User: My target is a bacterial DUF35 domain-containing protein, possibly just one domain of it, and my binder is a 93-residue minibinder.

Target: MKNISFPEPTITPTSQPFWDKINQQQFYLPQCQDCKKWIFYPREHCPHCFGSELTWKQASGEGRLKTWSIVHRAGHPAWQEKVPYVVGIVELEEGPSLLTHLLIDNQQLRYQLPVTISYQQLDERYLPFFKKKGD

Starting binder: MERFFKKLLRRLRKLEEEIEDEEAKEKFRRVMEAAENQDLEEFERALRDLILYLYAMVTSGGGDPEKIMEVIYELLDIYDAFMEFVEELEKNQ

Co-folded model of the target and the binder:
Amino acid sequence: MKNISFPEPTITPTSQPFWDKINQQQFYLPQCQDCKKWIFYPREHCPHCFGSELTWKQASGEGRLKTWSIVHRAGHPAWQEKVPYVVGIVELEEGPSLLTHLLIDNQQLRYQLPVTISYQQLDERYLPFFKKKGD
Amino acid sequence: MERFFKKLLRRLRKLEEEIEDEEAKEKFRRVMEAAENQDLEEFERALRDLILYLYAMVTSGGGDPEKIMEVIYELLDIYDAFMEFVEELEKNQ
């Protein structure tokens, strides 16, 4: 009997604070102190103005669905029992886009659907999936 | 428009070289062809398809996850830059 767990994103020293907060069911993102833009993927410098003064701040976890794909055929055996599943790009209220799994019925998927973060426990960790707002 | 896509093509070629998966390389070529043709609608569709494919691949245990995620985040930056470029074109029309 296989114990197949979902693969996790790689945690680096730069991304560690994000995952620490996710594991506490809190959603934190870097905000550049020079230009005030929010940044999704952990980096040492702001991609907008190249400033290095980034501060971790709690983000709302709210956004709107931009696009999605319904995965019917897994590229790896670990996911074959999980198909079909939905992945998509969410534009956060704070501005950045992020890519994650969507816990949304196929019939409800539409451009600009309001969505909110849903922390999903997988083994000993949480993952920041998104669901339809109001569910 | 031509200068914007020329810059993106350089970034896309570099990113494609970091990926070994053949289907991913084919999706990269589709994005680059759309950029060469300056086809805004196709570029967006191809780019999102590539991003979603790579994410499904890494979450399924395919490839080197650290490298693939770095590529994904570069592609998301390109996606955001593209959307800003389209918005700027519409404002200047």
């Amino acid at each position: 009997m296989k114990n197949i767990s979902f693969p996790e994103p790689t945690i680096t020293p730069t991304s560690q604070p994000f995952w620490d907060k996710i594991n506490q069911q809190q959603f934190y993102l870097p905000q550049c102190q020079d230009c005030k833009k929010w940044i999704f993927y952990p980096r040492e410098h702001c991609p907008h103005c190249f400033g290095s003064e980034l501060t971790w701040k709690q983000a709302s976890g709210e956004g709107r669905l931009k696009t999605w794909s319904i995965v019917h055929r897994a590229g790896h055996p670990a996911w074959q029992e999980k198909v079909p599943y939905v992945v998509g790009i969410v534009e956060l209220e704070e501005g950045p886009s992020l890519l994650t799994h969507l816990l949304i019925d196929n019939q409800q998927l539409r451009y600009q659907l309001p969505v909110t973060i849903s922390y999903q426990q997988l083994d000993e960790r949480y993952l920041p999936f998104f669901k339809k707002k109001g569910d | 428009m031509e200068r914007f896509f020329k810059k993106l093509l350089r970034r896309l070629r570099k990113l494609e070289e970091e990926i070994e998966d053949e289907e991913a390389k084919e999706k990269f070529r589709r994005v680059m062809e759309a950029a060469e043709n300056q086809d805004l609608e196709e570029f967006e569709r191809a780019l999102r398809d590539l991003i979603l494919y790579l994410y499904a691949m890494v979450t399924s245990g395919g490839g080197d996850p650290e490298k693939i995620m770095e590529v994904i985040y570069e592609l998301l930056d390109i996606y955001d830059a593209f959307m800003e470029f389209v918005e700027e074109l519409e404002k200047n029309q």

Where do they meet?

Model: The binder's helix 3 lies across target strands carrying T67, W68, S69, V87 and L99. Helix 4 reaches the target's S97 and its loop residues F40, Y41 and R43. All structures and effects on binding here are computed by a prediction model, with none measured in a laboratory. Every swap is made in the binder, on the best design so far, and is carried forward only if its variant ranks higher.

User: What does I51L+L52I+S60E do? In helix 3, I51 touches the target's L99, L52 sits against W68, S69, V87 and G88, and S60 grazes G75, H76, W79 and Y85.

Model: It is predicted to improve binding and becomes the best design so far. L51 keeps L99, I52 retains only S69, and binder Y79 gains the target's I89. E60 lies along the target's A74 to H76 and hydrogen-bonds to the G75 backbone. Glutamate's longer reach may explain the gain, though the swaps cannot be separated.

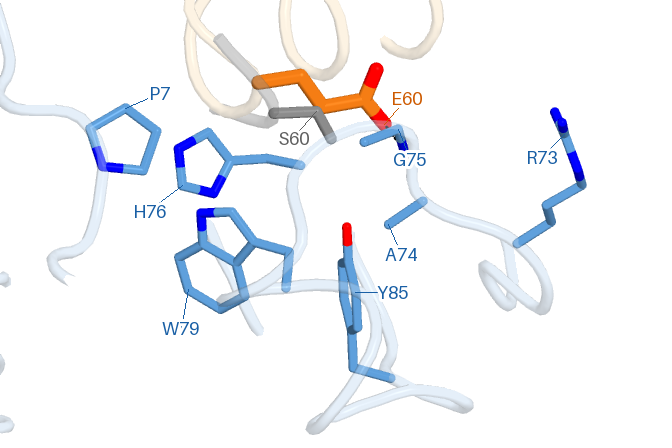
S60E near target residues A74, G75 and H76, with the old side chain gray, the new one orange and the target blue. The close-ups each come from a single predicted structure, whose polar contacts are dashed; some don't hold up in repeat predictions, and the text doesn't count them.

User: And Y55S? This helix 3 tyrosine covers the target's V87, L99, T100 and H101, and hydrogen-bonds to H101.

Model: The modelled interface deteriorates. S55 only skims L99, and binder L51 loses its own contact there. Serine is probably too small to cover this largely nonpolar patch or reach H101.

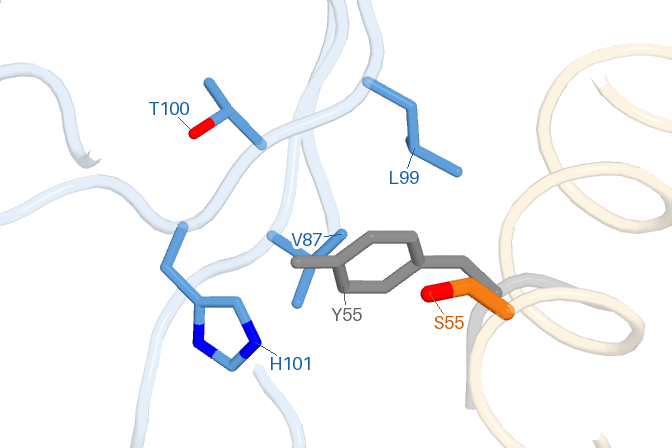
Y55S with target residues V87, L99, T100 and H101.

User: In helix 4, D77 forms a salt bridge with the target's R43. What about D77F?

Model: The ranking is about the same. F77 rests against the target's P47, while binder E74 takes over the bridge to R43, which may compensate for the missing aspartate.

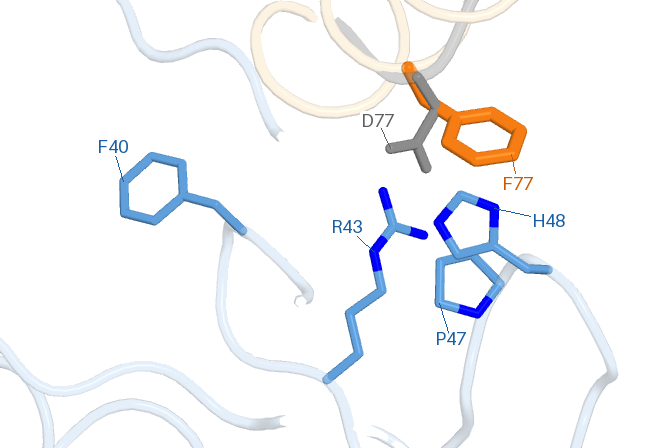
D77F beside target residues R43 and P47.

User: How does E44L+E60M+D77Q fare? E44 in helix 3 brushes the target's T67, E60 holds the G75 loop, and D77 pairs with R43.

Model: It ranks lower, and the binder can no longer be placed reliably. Losing both the G75 hydrogen bond and the charge facing R43 could be responsible, but no swap is isolated.

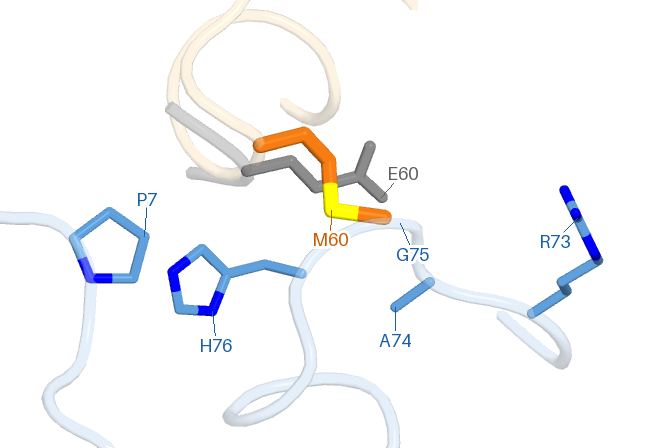
E60M near target residues A74, G75 and H76, with the variant laid onto the earlier design's pose.

User: Consider E66K+D80E in helix 4. E66 touches the target's T12, and D80 hydrogen-bonds to S97, including its backbone.

Model: The pair is predicted to destabilize the complex, leaving its arrangement uncertain. Glutamate keeps the charge at 80, but its extra carbon may misalign the bonds to S97. The charge reversal at 66 could equally be the cause.

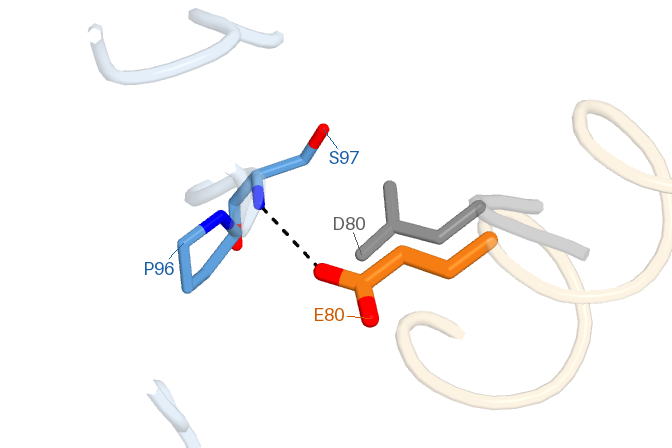
D80E beside target residues P96 and S97.

User: What happens with L76N+Y79F, also in helix 4? L76 lightly touches the target's S97 and L99, and Y79 leans on I89.

Model: This ranks far lower, with no dependable binding geometry. Asparagine puts a polar group beside nonpolar L99, and phenylalanine drops the tyrosine hydroxyl. Either might matter.

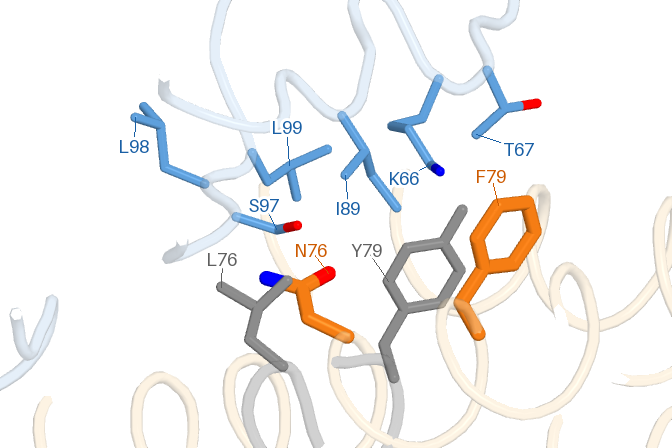
L76N+Y79F with target residues I89, S97, L98 and L99.

User: And E60R+E74Y+L76Y? E60 bonds to the target's G75, E74 in helix 4 has no lasting partner, and L76 skims S97 and L99.

Model: These swaps are predicted to impair binding, and the binder's placement is unresolved. Arginine cannot accept a backbone hydrogen bond as glutamate can, and tyrosine may crowd position 76, but their shares are unknown.

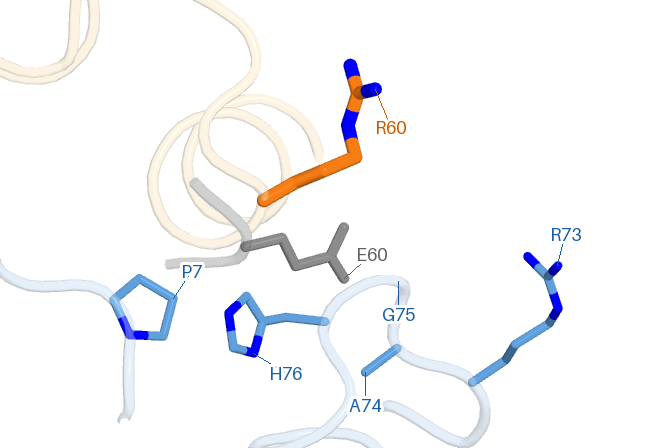
E60R near target residues R73, G75 and H76, with the variant superposed on the earlier design's pose.

User: Neither E87 nor K91, near the end of helix 4, keeps contact with the target. What does E87K+K91A do?

Model: Predicted binding is essentially unchanged. The new residues also stay clear of the target, which probably explains the tolerance.

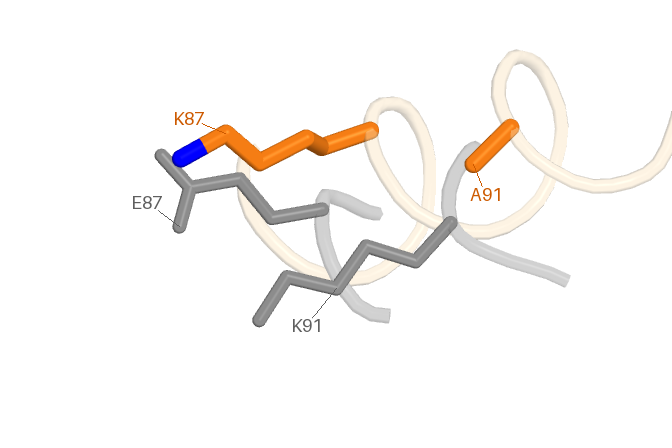
E87K+K91A, with no target residue close enough to be drawn.

User: What about E60Q+E74K+D80Y? E60 bonds to the target's G75, E74 has no regular contact, and D80 bonds to S97.

Model: The modelled interface deteriorates sharply, and no trustworthy docking emerges. Three negative charges disappear together, and tyrosine is unlikely to reproduce aspartate's short reach to S97. Lysine at 74 might also repel the target's R43. These remain guesses for a combined change.

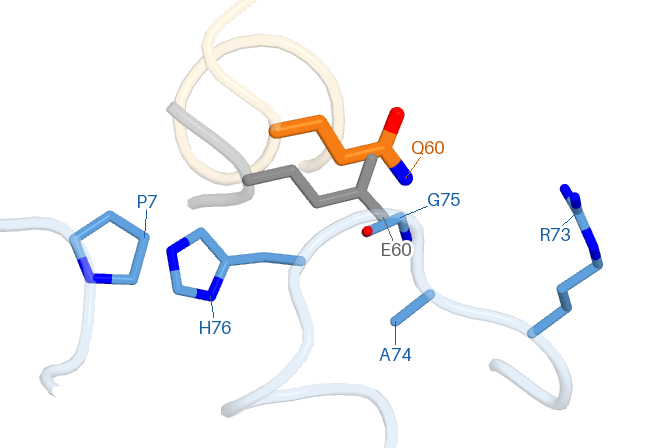
E60Q near target residues A74, G75 and H76, with the variant laid onto the earlier design's pose.

User: And L76E alone, given the leucine's light contact with the target's S97 and L99?

Model: It is predicted to impair binding severely, and the binder has no well-defined position. Here one swap suffices, so light contact does not make a residue expendable. Burying a charge near L99 is probably costly. Together with the asparagine and tyrosine variants, this suggests that position 76 suits a medium-sized nonpolar side chain.

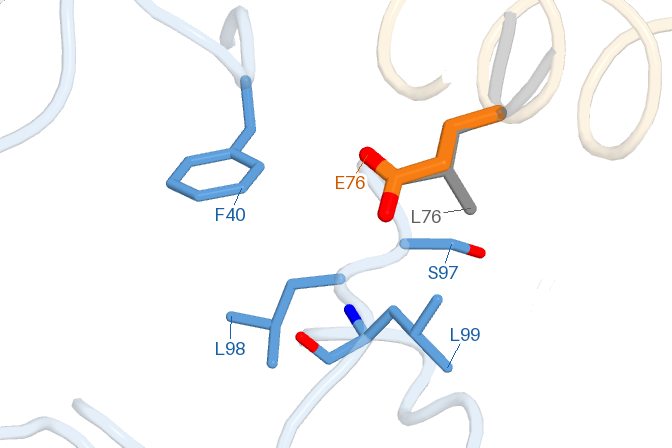
L76E among target residues F40, S97, L98 and L99, with the variant placed on the earlier design's pose.

User: How does A56I+M83Q turn out? A56 in helix 3 has no stable contact, and M83 in helix 4 grazes the target's K66 and Y111.

Model: It is predicted to stabilize the complex and is the new best design so far. I56 reaches the target's V71, while Q83 makes no lasting contact. Binder I52 gains W68, E60 gains W79 and D80 forms a salt bridge with K66, although R48 loses a hydrogen bond to T67. Isoleucine plausibly fills a nonpolar gap, but the swap at 83 may contribute too.

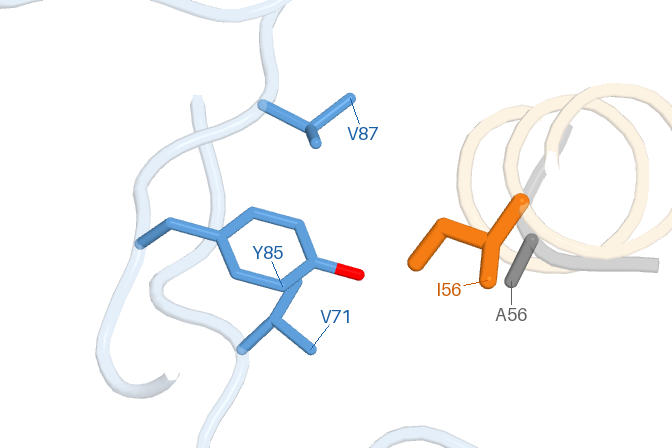
A56I with target residues V71, Y85 and V87.

User: Q38 sits in a binder loop without a consistent target contact. Does Q38M matter?

Model: It ranks about level, and methionine finds no partner either. Elsewhere, binder I56 gains the target's V87 and D77 bridges to R43, while contacts with W79, T10 and Y41 fade. Such contacts evidently can shift without changing the ranking.

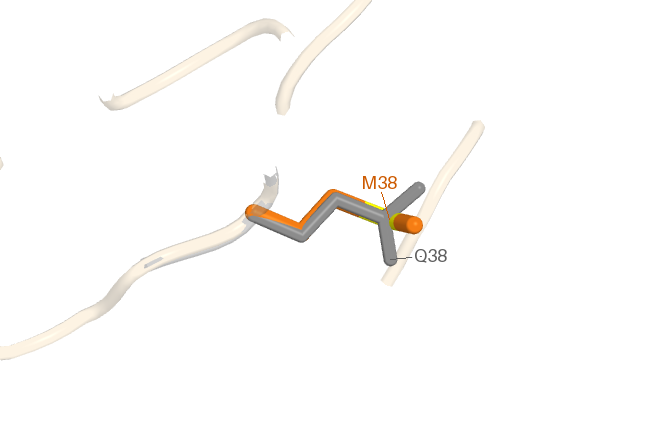
Q38M, with the old binder laid onto the new pose and no target residue near enough to be drawn.

User: What of Y55M+E60H+P65E? Y55 spans the target's V87, L99, T100 and H101, E60 touches G75 and W79, and P65 in helix 4 meets T10.

Model: The complex is predicted to be much less stable. M55 keeps L99, T100 and H101 but loses V87 and the hydrogen bond to H101. H60 lies along the target loop without bonding to G75, and E65 only brushes E8, P9 and T10. Binder D80 also loses its bridge to K66, though D77 gains one to R43. The missing hydrogen bonds at 55 and 60 may matter, but the blame cannot be divided.

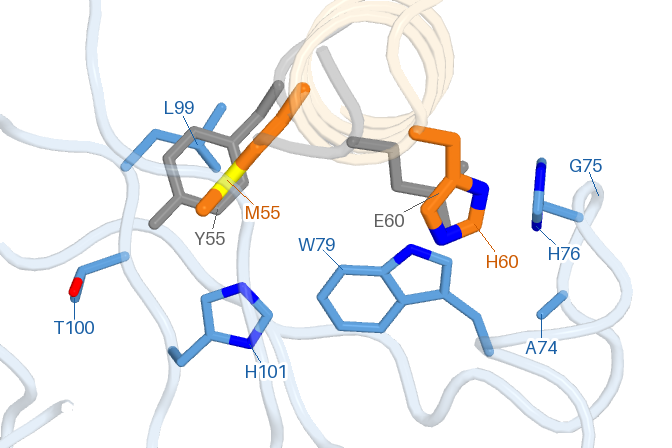
Y55M+E60H with target residues G75, H76, L99 and H101.

User: I56 rests against the target's V71. What does I56F do?

Model: It ranks lower. F56 keeps V71 and adds Y85, and D77 bridges to R43, but binder E60, P65 and D80 lose the target's W79, T10 and K66, respectively. The ring may be too bulky, nudging the binder away from other partners.

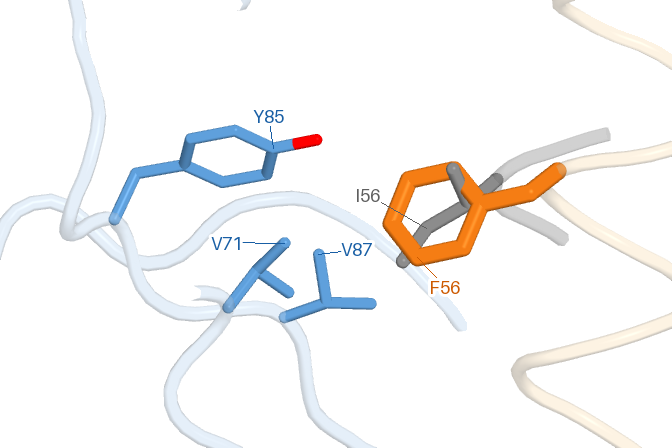
I56F beside target residues V71, Y85 and V87.

User: And L51M+F82L? L51 touches the target's L99, while F82 in helix 4 has no persistent contact.

Model: There is no clear change in predicted binding. M51 trades L99 for I89, L82 remains uninvolved, and binder E60 loses W79. Exchanging one nonpolar contact for another probably comes out even.

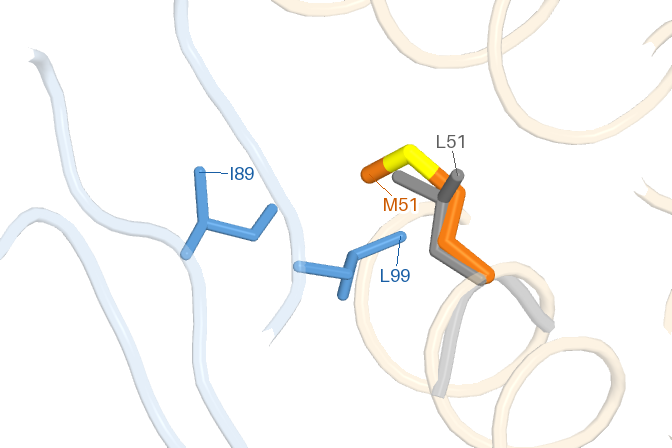
L51M with target residues I89 and L99.

User: I52 currently contacts the target's W68, S69 and V87. What about I52L, which restores the starting residue?

Model: The modelled interface improves, making this the best design so far. L52 keeps those partners and adds G88. Binder L51 gains I89, I56 gains V87 and T59 gains W79, while some contact with G75, T10 and Y41 is lost. Leucine branches farther from the backbone, which may seat helix 3 better on the strands. The earlier I51L+L52I+S60E may therefore have gained despite its swap at 52.

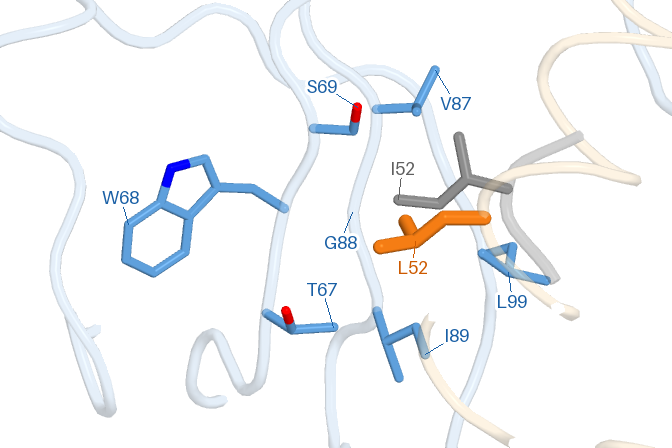
I52L with target residues W68, S69, V87 and G88.

User: How does R48L+E84Q do? R48 in helix 3 touches the target's T67, close to the likewise positive K66. E84 in helix 4 grazes K37 and H48.

Model: The ranking hardly moves. L48 contacts T67 and I89, and Q84 stays as peripheral as E84. Binder L52 gains I89, but Y73 loses F40, and both L76 and D80 loosen from S97. Any relief from charge repulsion may be offset by these losses.

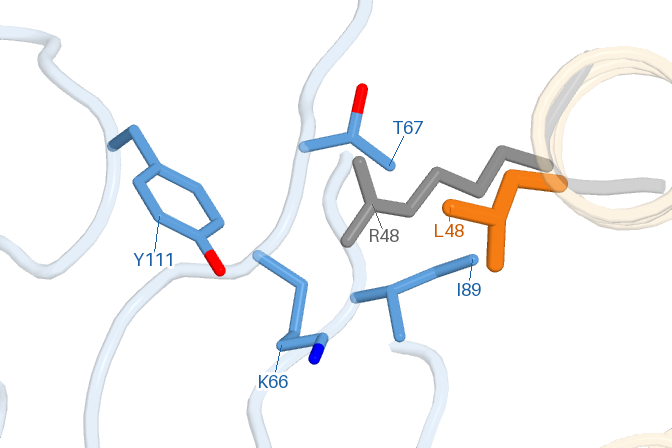
R48L near target residues K66, T67 and I89.

User: And R48E, replacing that same arginine beside the target's T67 and K66?

Model: It is predicted to improve binding and is carried forward. E48 contacts T67 and I89, as leucine did. A negative charge probably suits the neighborhood of K66, though no salt bridge to it appears. The leucine variant also altered position 84, so the comparison is imperfect.

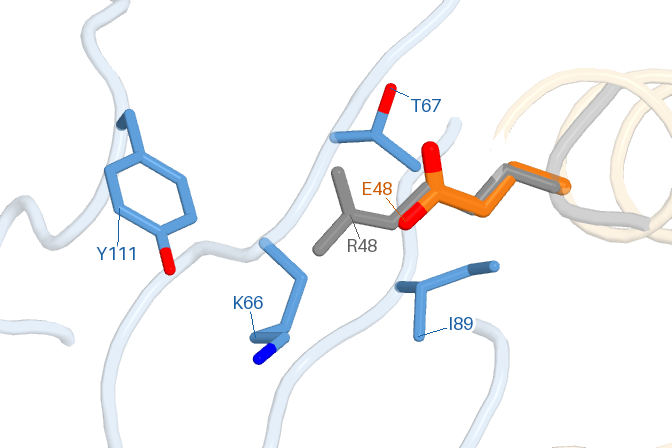
R48E near target residues K66, T67 and I89.

User: Which design is best overall, and what does this target want?

Model: The R48E variant, which differs from the start by R48E+I51L+A56I+S60E+M83Q. It ranks far higher than the start, and its interface is predicted with confidence.

Final binder: MERFFKKLLRRLRKLEEEIEDEEAKEKFRRVMEAAENQDLEEFERALEDLLLYLYIMVTEGGGDPEKIMEVIYELLDIYDAFQEFVEELEKNQ

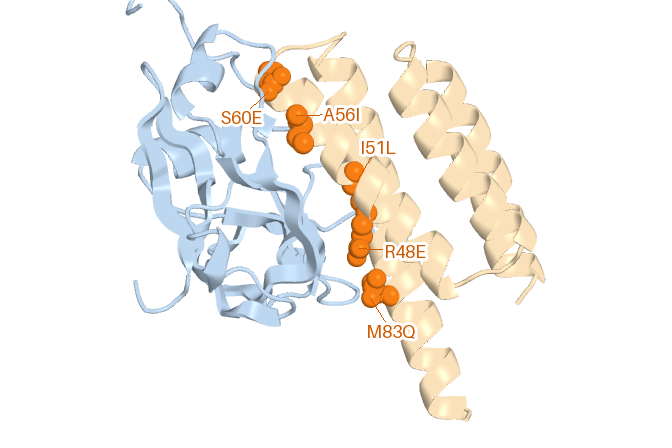
The final complex, with the target pale blue, the binder pale orange and side chains that differ from the start as orange spheres.

The predictions favor a nonpolar face on helix 3, fitted to the target's strands: leucine or methionine at 51 near I89 and L99, leucine at 52 against W68 and V87, tyrosine at 55 over L99 and H101, and isoleucine at 56 against V71. Glutamates flank this face, at 48 near the target's K66 and at 60 bonding to G75 and Y85. Binder T59, never varied, bonds to W79 and H101.

On helix 4, they favor keeping L76 against the target's F40, L98 and L99, and the short D80 bonded to S97, although 80 was only changed alongside other positions. Binder Y73 meets F40 and Y41, and Y79 meets I89 and S97. D77 and E84 pair with the target's R43 and K37, but appear replaceable. Binder positions 38, 82, 87 and 91 seem tolerant.

The predictions argue against shrinking Y55, putting a bulky ring at 56, using isoleucine at 52, keeping arginine at 48 and, most strongly, placing a negative charge at 76. Replacing E60 also looks risky, although that evidence comes only from combined swaps.